Target, an S-layer homology domain-containing protein from Paenibacillaceae (possibly just one domain of it): MSITRAELAMMGAKAVGATITLVTTTGFADDSEIPAWARSAIFSIKELGILKGRSHNIFAPQATATRAEAITLIMNLIQAK

Starting binder, a nanobody of 124 residues: QVQLVESGGGLVQAGGSLRLSCAASGRTFSTFAMGWFRQAPGKEREFVAAILLRFDVPYYADSVKGRFTISRDNAKNTVYLQMNSLKPEDTAVYYCAARTSPDGDFTTEDYDYWGQGTQVTVSS

Structure prediction before any mutation:
């Protein structure tokens, strides 16, 4: 099964139960590539330390999420709760 | 194609609470997000809260964070806005809105369907 990194971020935001307010930027270098429907959730889970960017401060929203990234997100969710 | 009916508005004293409901009917299966906007006299309609139905993720305007909670009843195609710690500046007509497309942002232009609105008045 294949999901994008933006979709993985939404699953993380749901799982942590974060209260998400709208932001205009995420702070990632590729902010303009981040879909509007994911932007605020990605910012929230980045600030919570649950999901991190890739090298060079790139989020890569349309890239396929790796199994390692999904496992890391799950482990971070356990610690954040 | 989607009809939205709000209820639950009224007059309440500052510090009080109200719960708004929005019942959706019609072709609701393709709806991406539902939410609430409000418009005070002489002001532009502004975003209050939305929930992305696929992900069940709620979003809030900064002015209502911590006081308002958006939720949904999966079985009834109904979205709720629980409004606590109400302030006179929350006085407005509250509109339920729905969108089918994930494109765009949380502005009024990105929502396809609107209810007729319900008045919320918070007295000091």
């Amino acid at each position: 099964m294949s999901i994008t990194r933006a979709e993985l971020a939404m699953m993380g935001a749901k799982a942590v139960g974060a209260t998400i307010t709208l932001v205009t930027t995420t702070g990632f270098a590729d902010d303009s590539e981040i879909p509007a429907w994911a932007r605020s959730a990605i910012f929230s889970i980045k600030e919570l330390g649950i999901l991190k960017g890739r090298s060079h401060n790139i989020f890569a929203p349309q890239a396929t999420a790796t199994r390692a990234e999904a496992i890391t997100l799950i482990m971070n969710l356990i610690q954040a709760k | 194609q989607v009809q939205l009916v709000e209820s639950g508005g009224g007059l309440v004293q500052a510090g009080g609470s109200l719960r708004l409901s929005c019942a959706a009917s019609g072709r609701t299966f393709s709806t991406f997000a539902m939410g609430w906007f409000r418009q005070a006299p002489g002001k532009e309609r502004e975003f209050v809260a939305a929930i992305l139905l696929r992900f069940d993720v709620p979003y809030y305007a900064d002015s209502v964070k911590g006081r308002f909670t958006i939720s949904r009843d999966n079985a009834k195609n109904t979205v709720y806005l629980q409004m606590n710690s109400l302030k006179p500046e929350d006085t407005a007509v509250y509109y339920c809105a729905a969108r089918t497309s994930p494109d765009g942002d949380f502005t009024t232009e990105d929502y396809d369907y609107w209810g007729q609105g319900t008045q919320v008045t918070v007295s000091s």

The site combined helical residues of the target, including E7, M10, K14, A36, W37 and S40, with a loop running from T19 to L22. All structures and outcomes described here were computed, and none was measured in an experiment. Residues are numbered sequentially along each chain, without an antibody numbering scheme.

In the starting design, the binder's F32, L52 and F55 gathered around target W37, while its R54 and D56 formed salt bridges with target E7 and K14. Binder F47, Y59 and F106 lay against target L22, and the backbone of binder Y60 was hydrogen-bonded to that of target I20. Each trial applied one or two swaps to the reference, meaning the best design up to that point, which was replaced only when a variant improved on it.

## Trial 1: Position 58

P58→T, in CDR2, made the modelled interaction weaker. The proline had only grazed target I20, yet the variant could not be placed reliably on the target. So faint a contact hardly explains the result, though proline restricts the backbone and may have helped shape this loop. The starting design remained the reference.

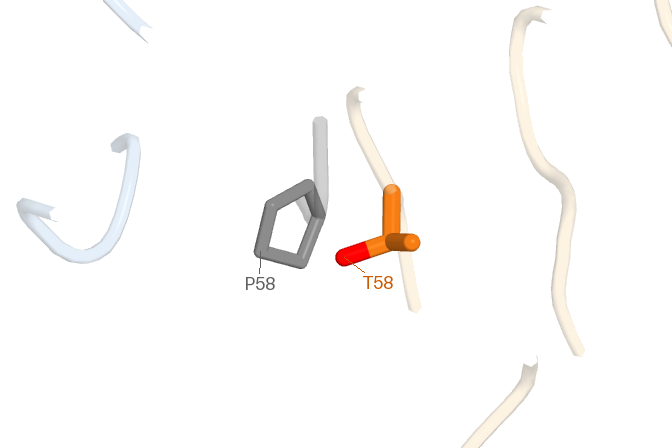
P58→T is shown with the old side chain in gray and the new one in orange; target residues, blue in these close-ups, are too distant to appear here. The close-ups each come from a single predicted structure, whose polar contacts are dashed; only those that persist from model to model count as bonds in the text.

## Trial 2: Positions 54 and 59

R54→K + Y59→S, both in CDR2, gave a predicted loss and were dropped. R54 had paired with target E7. Y59 had rested on target M10, I20, L22 and S40 and hydrogen-bonded to the backbone of W37. The variant had no dependable binding geometry. Lysine keeps the charge but offers fewer hydrogen-bonding arrangements, and serine removes most of the nonpolar surface, so either swap could have been responsible.

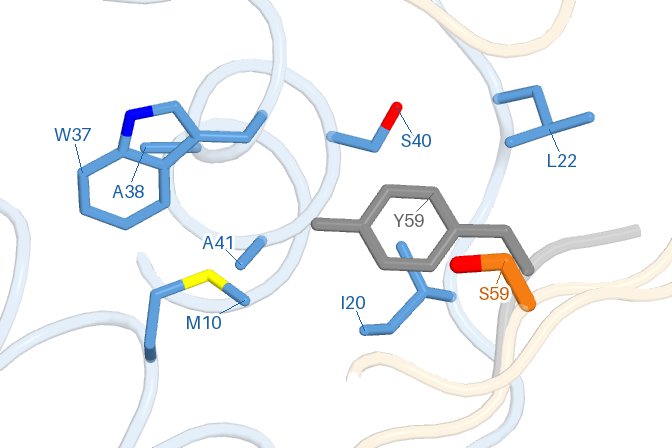
Y59→S is shown with target M10, I20, L22, W37, A38, S40 and A41.

## Trial 3: Positions 58 and 106

With P58→S + F106→H, the modelled interaction stayed about level. Serine brushed target I20 as proline had. In CDR3, histidine only skimmed target L22, where phenylalanine had sat firmly. Binder Y59 also lost target M10, and Y60 lost both T19 and its backbone hydrogen bond to I20. The contacts do not explain why these losses cost so little. The reference was unchanged.

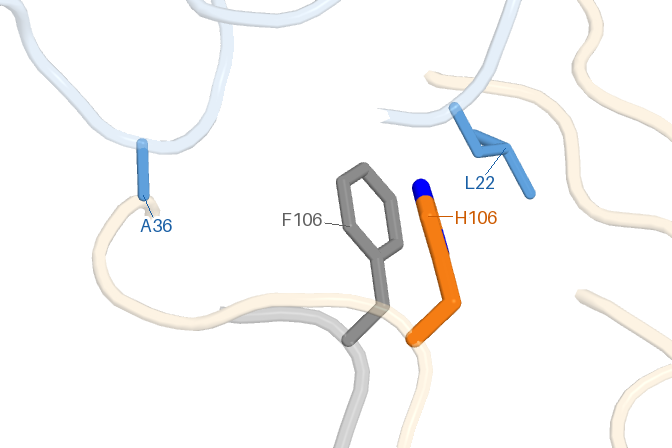
F106→H is shown with target L22 and A36.

## Trial 4: Positions 57 and 58

V57→A + P58→L produced a predicted loss. V57 had nestled against target M10 and K14, and P58 had been at the edge of I20. With both replaced, the binder's position became uncertain. Alanine offers less surface to methionine and to the hydrocarbon stem of lysine, a plausible cost, but the proline was removed at the same time. Neither swap was kept.

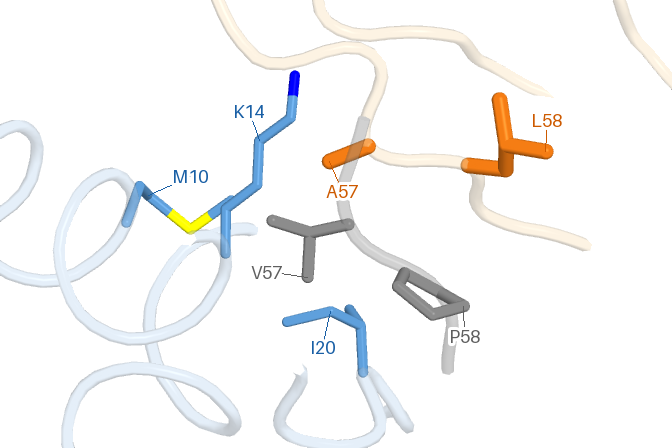
V57→A + P58→L is shown with target M10, K14 and I20.

## Trial 5: Position 52

L52→I strengthened the modelled interaction. Leucine at this CDR2 position had touched target W37, whereas isoleucine touched M10. Binder Y59 made the opposite exchange, leaving M10 and packing against W37. The two aliphatic residues are the same size but branch at different points, so the benefit probably came from a better fit among these nonpolar side chains. The I52 design became the reference.

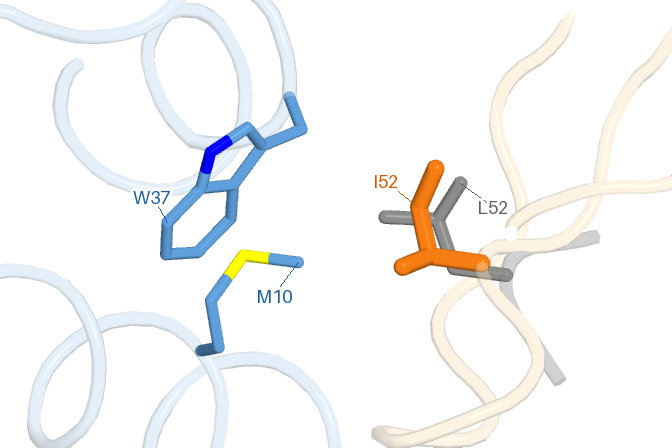
L52→I is shown with target M10 and W37.

## Trial 6: Positions 32 and 106

F32→Y + F106→I led to a large predicted loss. F32 in CDR1 had leaned on target W37, and F106 on target L22, but the variant had no trustworthy placement. One swap added a polar hydroxyl to a nonpolar contact, and the other exchanged a flat ring for a branched chain. This trial could not separate their effects, and both were discarded.

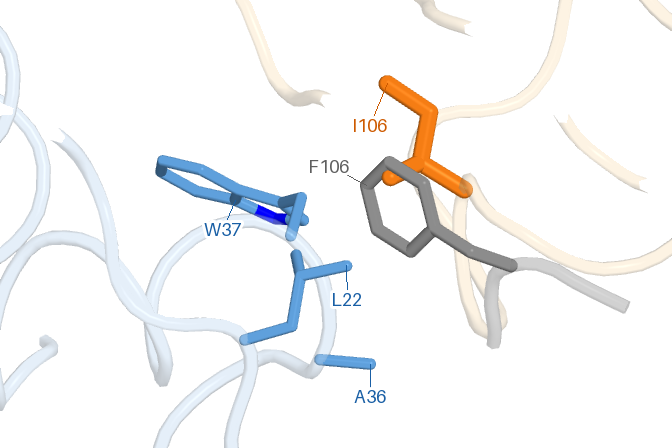
F106→I is shown with target L22, A36 and W37.

## Trial 7: Position 55

After F55→W in CDR2, the modelled interaction was much weaker. In the reference, phenylalanine lay against target E7, M10 and W37. The tryptophan variant did not settle convincingly on the site, perhaps because the larger ring was hard to accommodate among the neighbors it had in this design. F55 stayed in the reference.

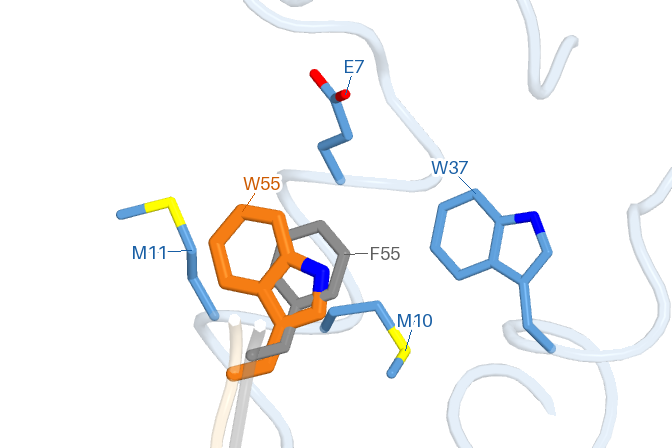
F55→W is shown with target E7, M10, M11 and W37.

## Trial 8: Position 59

Y59→V brought a large predicted gain. Tyrosine had reached target I20, L22, W37 and A41 and made a hydrogen bond to the W37 backbone. Valine retained only I20 and L22. Elsewhere, binder D62 lost its contact with target T21, and K65 lost a hydrogen bond to the same residue.

A shorter list of contacts cannot by itself explain an improvement. One possibility is that a compact, nonpolar side chain suited the two aliphatic loop residues and let the surrounding interface seat more comfortably. V59 joined I52 in the reference.

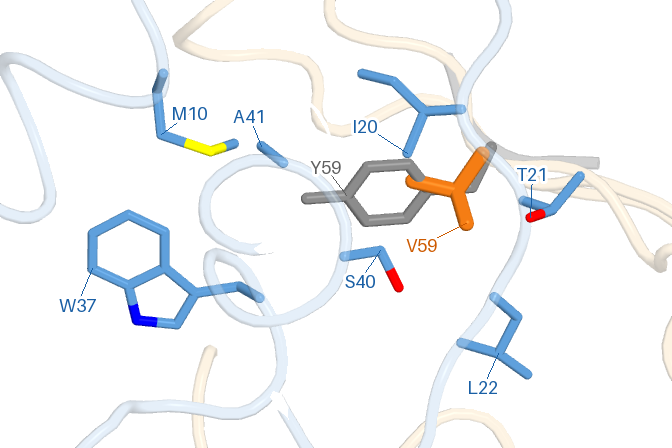
Y59→V is shown with target M10, I20, T21, L22, W37, S40 and A41.

## Trial 9: Positions 54 and 59

R54→N + V59→T weakened the modelled interaction sharply. Neutral asparagine made no lasting contact with the target, so the salt bridge to E7 was gone. Threonine still met target I20 and L22, but with a hydroxyl in place of one of valine's methyl groups. The missing charge pair was the more visible change, although a polar group beside those greasy residues may also have hurt. The pair was set aside.

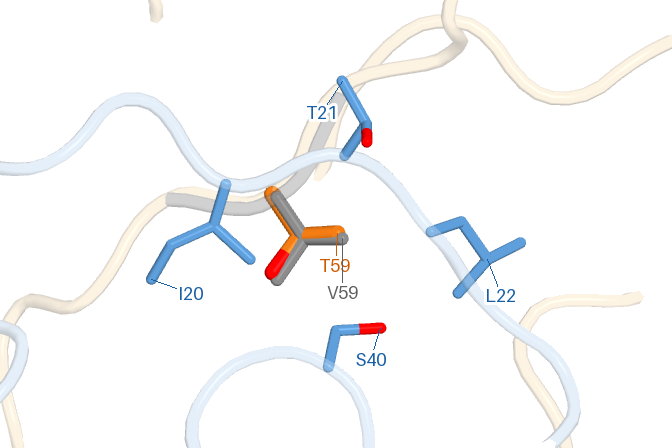
V59→T is shown with target I20, T21, L22 and S40.

## Trial 10: Positions 55 and 58

F55→W + P58→T yielded a predicted gain. Tryptophan covered target E7, M10 and W37, as phenylalanine had, and threonine touched I20 as lightly as proline. Around them, binder I52 gained target W37, V59 gained S40 and D62 regained T21, while K65 slipped off T21.

Each swap had been a predicted loss on its own in an earlier reference that still carried Y59. The smaller V59 may have made room for them, or replacing the proline may have let the loop adjust to the larger ring. The trials did not distinguish these explanations, but they showed that a swap's effect can depend on its surroundings. Both were carried forward.

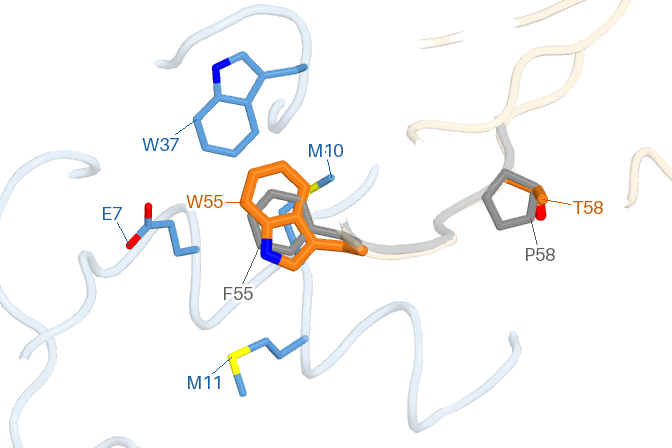
F55→W + P58→T is shown with target E7, M10, M11 and W37.

## Trial 11: Positions 55 and 104

Under W55→K + G104→I, the modelled interaction became far weaker. W55 had spanned target E7, M10 and W37, and G104 in CDR3 had just reached A36. No reliable complex emerged. Lysine might in principle pair with E7, but it lacks a ring to cover the nonpolar neighbors, and isoleucine adds bulk where glycine allowed a flexible backbone. Either could have mattered, and the reference stood.

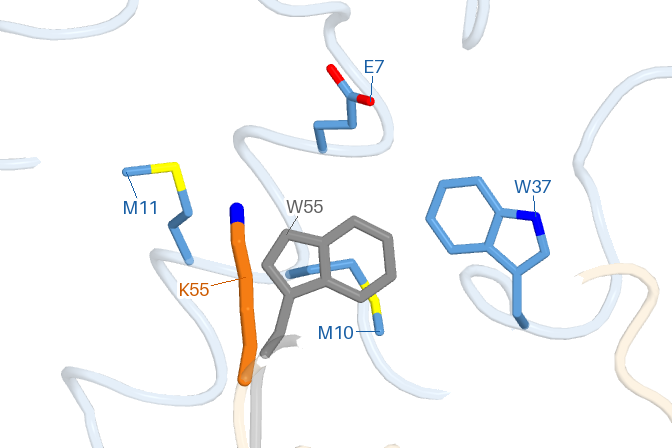
W55→K is shown with target E7, M10, M11 and W37, with the variant laid onto the earlier design's pose.

## Trial 12: Position 32

F32→V resulted in a predicted loss. Phenylalanine had packed against target W37, whereas valine held no steady contact with the target. Binder F106, which by now also touched W37, lost that contact too. Valine was probably too short to stand in for the ring, so F32 was retained.

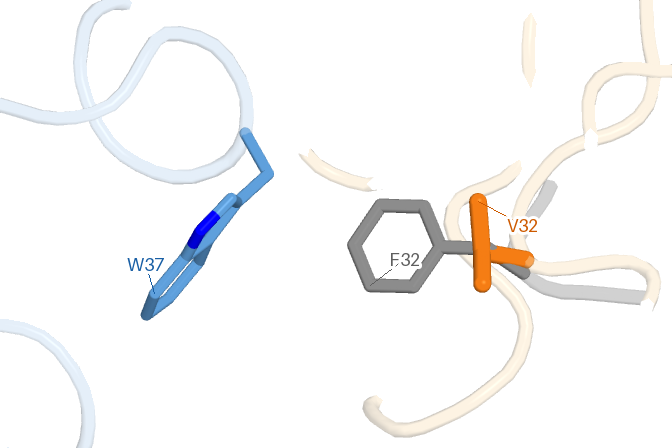
F32→V is shown with target W37.

## Trial 13: Position 105

For D105→V in CDR3, the predicted loss was large. The aspartate formed a salt bridge with target R39 in the reference, and the valine variant lacked a well-defined position on the target. Valine cannot balance arginine's positive charge, which suggests that this spot needed an acid more than a nonpolar surface. The swap was not adopted.

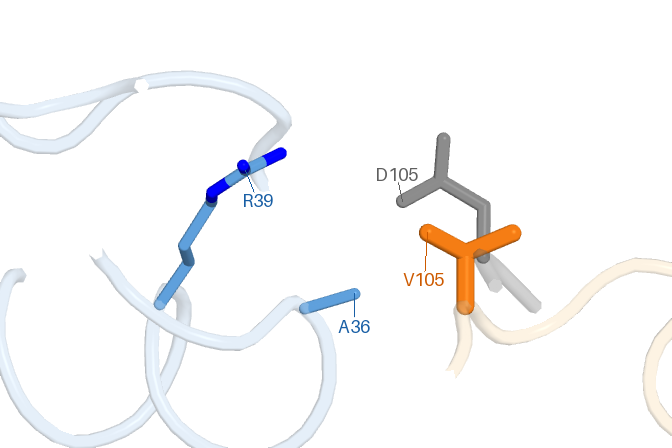
D105→V is shown with target A36 and R39.

## Trial 14: Position 106

F106→I, this time alone, left the modelled interaction much weaker. The phenylalanine had bridged target L22 and W37, and without it the binder could not be positioned with confidence. Isoleucine is also hydrophobic, so shape was the likely problem. That fits the earlier tolerance of histidine, another flat ring, albeit alongside P58→S in a different reference. F106 remained.

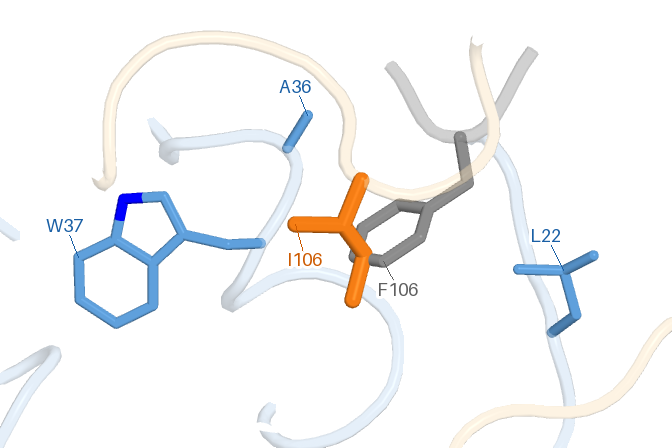
F106→I is shown with target L22, A36 and W37.

## Trial 15: Positions 105 and 108

D105→E + T108→P made the modelled interaction stronger. Glutamate preserved the salt bridge to target R39, while neither threonine nor proline at 108 had a persistent target contact. The longer acid may have reached the arginine more easily, or proline may have stiffened CDR3 in a useful shape. Neither swap was tested alone, and they entered the reference together.

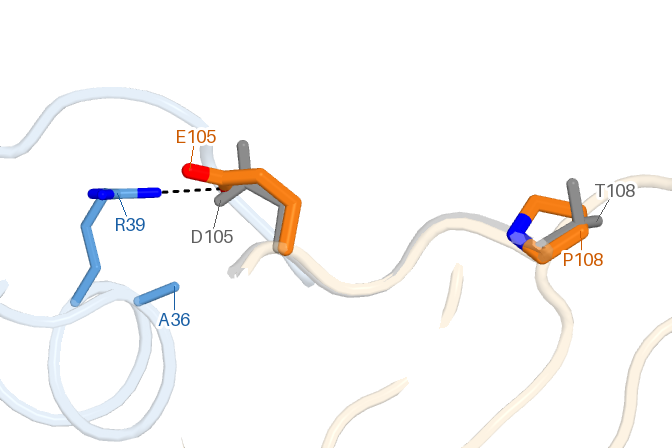
D105→E + T108→P is shown with target A36 and R39.

## Trial 16: Positions 102 and 107

P102→R + T107→R, both in CDR3, made no appreciable difference to the modelled interaction. R102 lay against target W37, which proline had only grazed, and position 107 stayed without a steady contact. Arginine can pack favorably on an aromatic ring, but the added contact brought no net advantage in this pair. The reference kept P102 and T107.

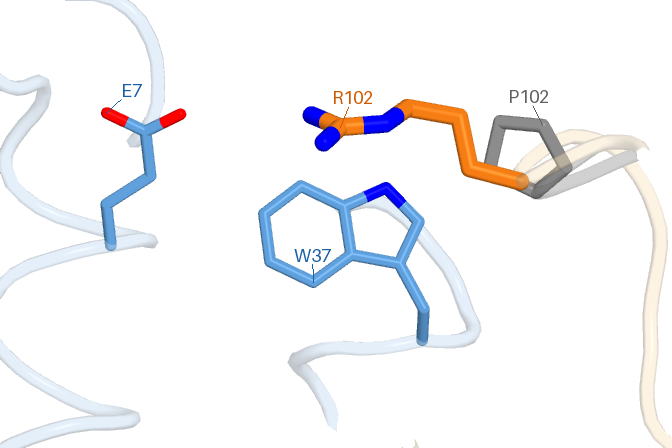
P102→R is shown with target E7 and W37.

## Trial 17: Position 32

F32→L caused a large predicted loss. It removed the ring that rested on target W37, and the variant's placement was unreliable. Leucine is closer to phenylalanine in size than valine is, and the contacts do not explain why it fared worse. Both results pointed toward a need for an aromatic ring here, and F32 was kept.

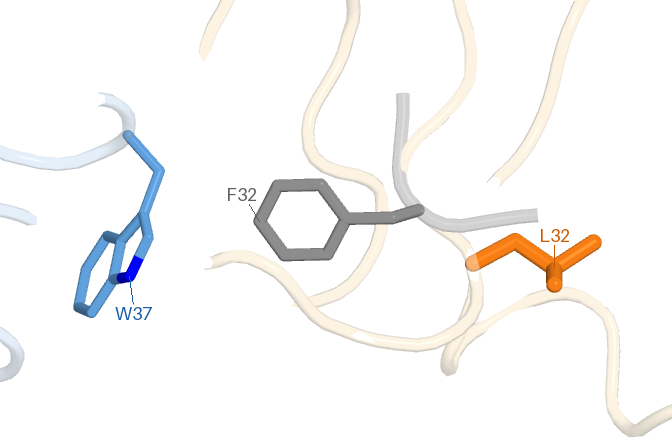
F32→L is shown with target W37.

## The resulting design

The best design overall came from trial 15 and carried L52→I + F55→W + P58→T + Y59→V + D105→E + T108→P. Its modelled interaction was much stronger than that of the start, and its interface was predicted with confidence.

Final sequence: QVQLVESGGGLVQAGGSLRLSCAASGRTFSTFAMGWFRQAPGKEREFVAAIILRWDVTVYADSVKGRFTISRDNAKNTVYLQMNSLKPEDTAVYYCAARTSPDGEFTPEDYDYWGQGTQVTVSS

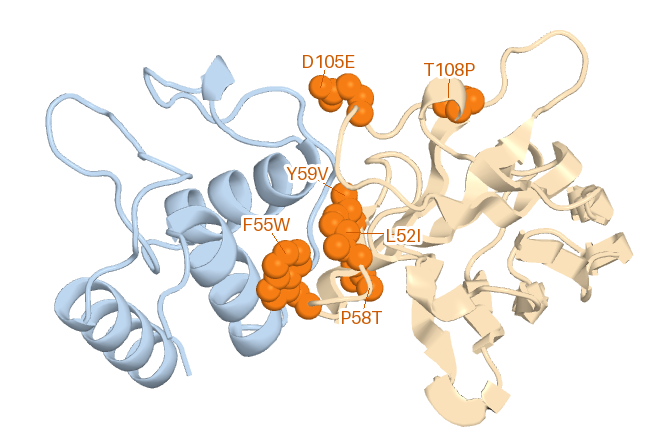
The whole final complex is shown with the target in pale blue, the binder in pale orange and the side chains that differ from the start as orange spheres.

## What this target wants from a binder

The predictions favored a nonpolar core around target W37 and M10, built from binder F32, I52, an aromatic ring at 55 and F106, which also reached L22. Tryptophan at 55 was favored only in a design that also had T58 and V59. Against target I20 and L22, compact valine at 59 was preferred to tyrosine. Binder F47 and V57 added packing, and Y60 made backbone hydrogen bonds to the target loop, though these roles were not tested individually.

Around this core, the favored designs matched the target's charges: binder R54 with E7, D56 with K14, and an acid at 105 with R39, the best design pairing E105 with P108. Of these charges, only the one at 105 was removed by a single swap.

The predictions argued against aliphatic replacements for the rings at 32 and 106, and against trading the acid at 105 for a nonpolar residue. With less certainty, because the swaps came in pairs, they also disfavored losing R54, shrinking V57, placing lysine at 55 or bulk at 104, and putting a small polar residue at 59.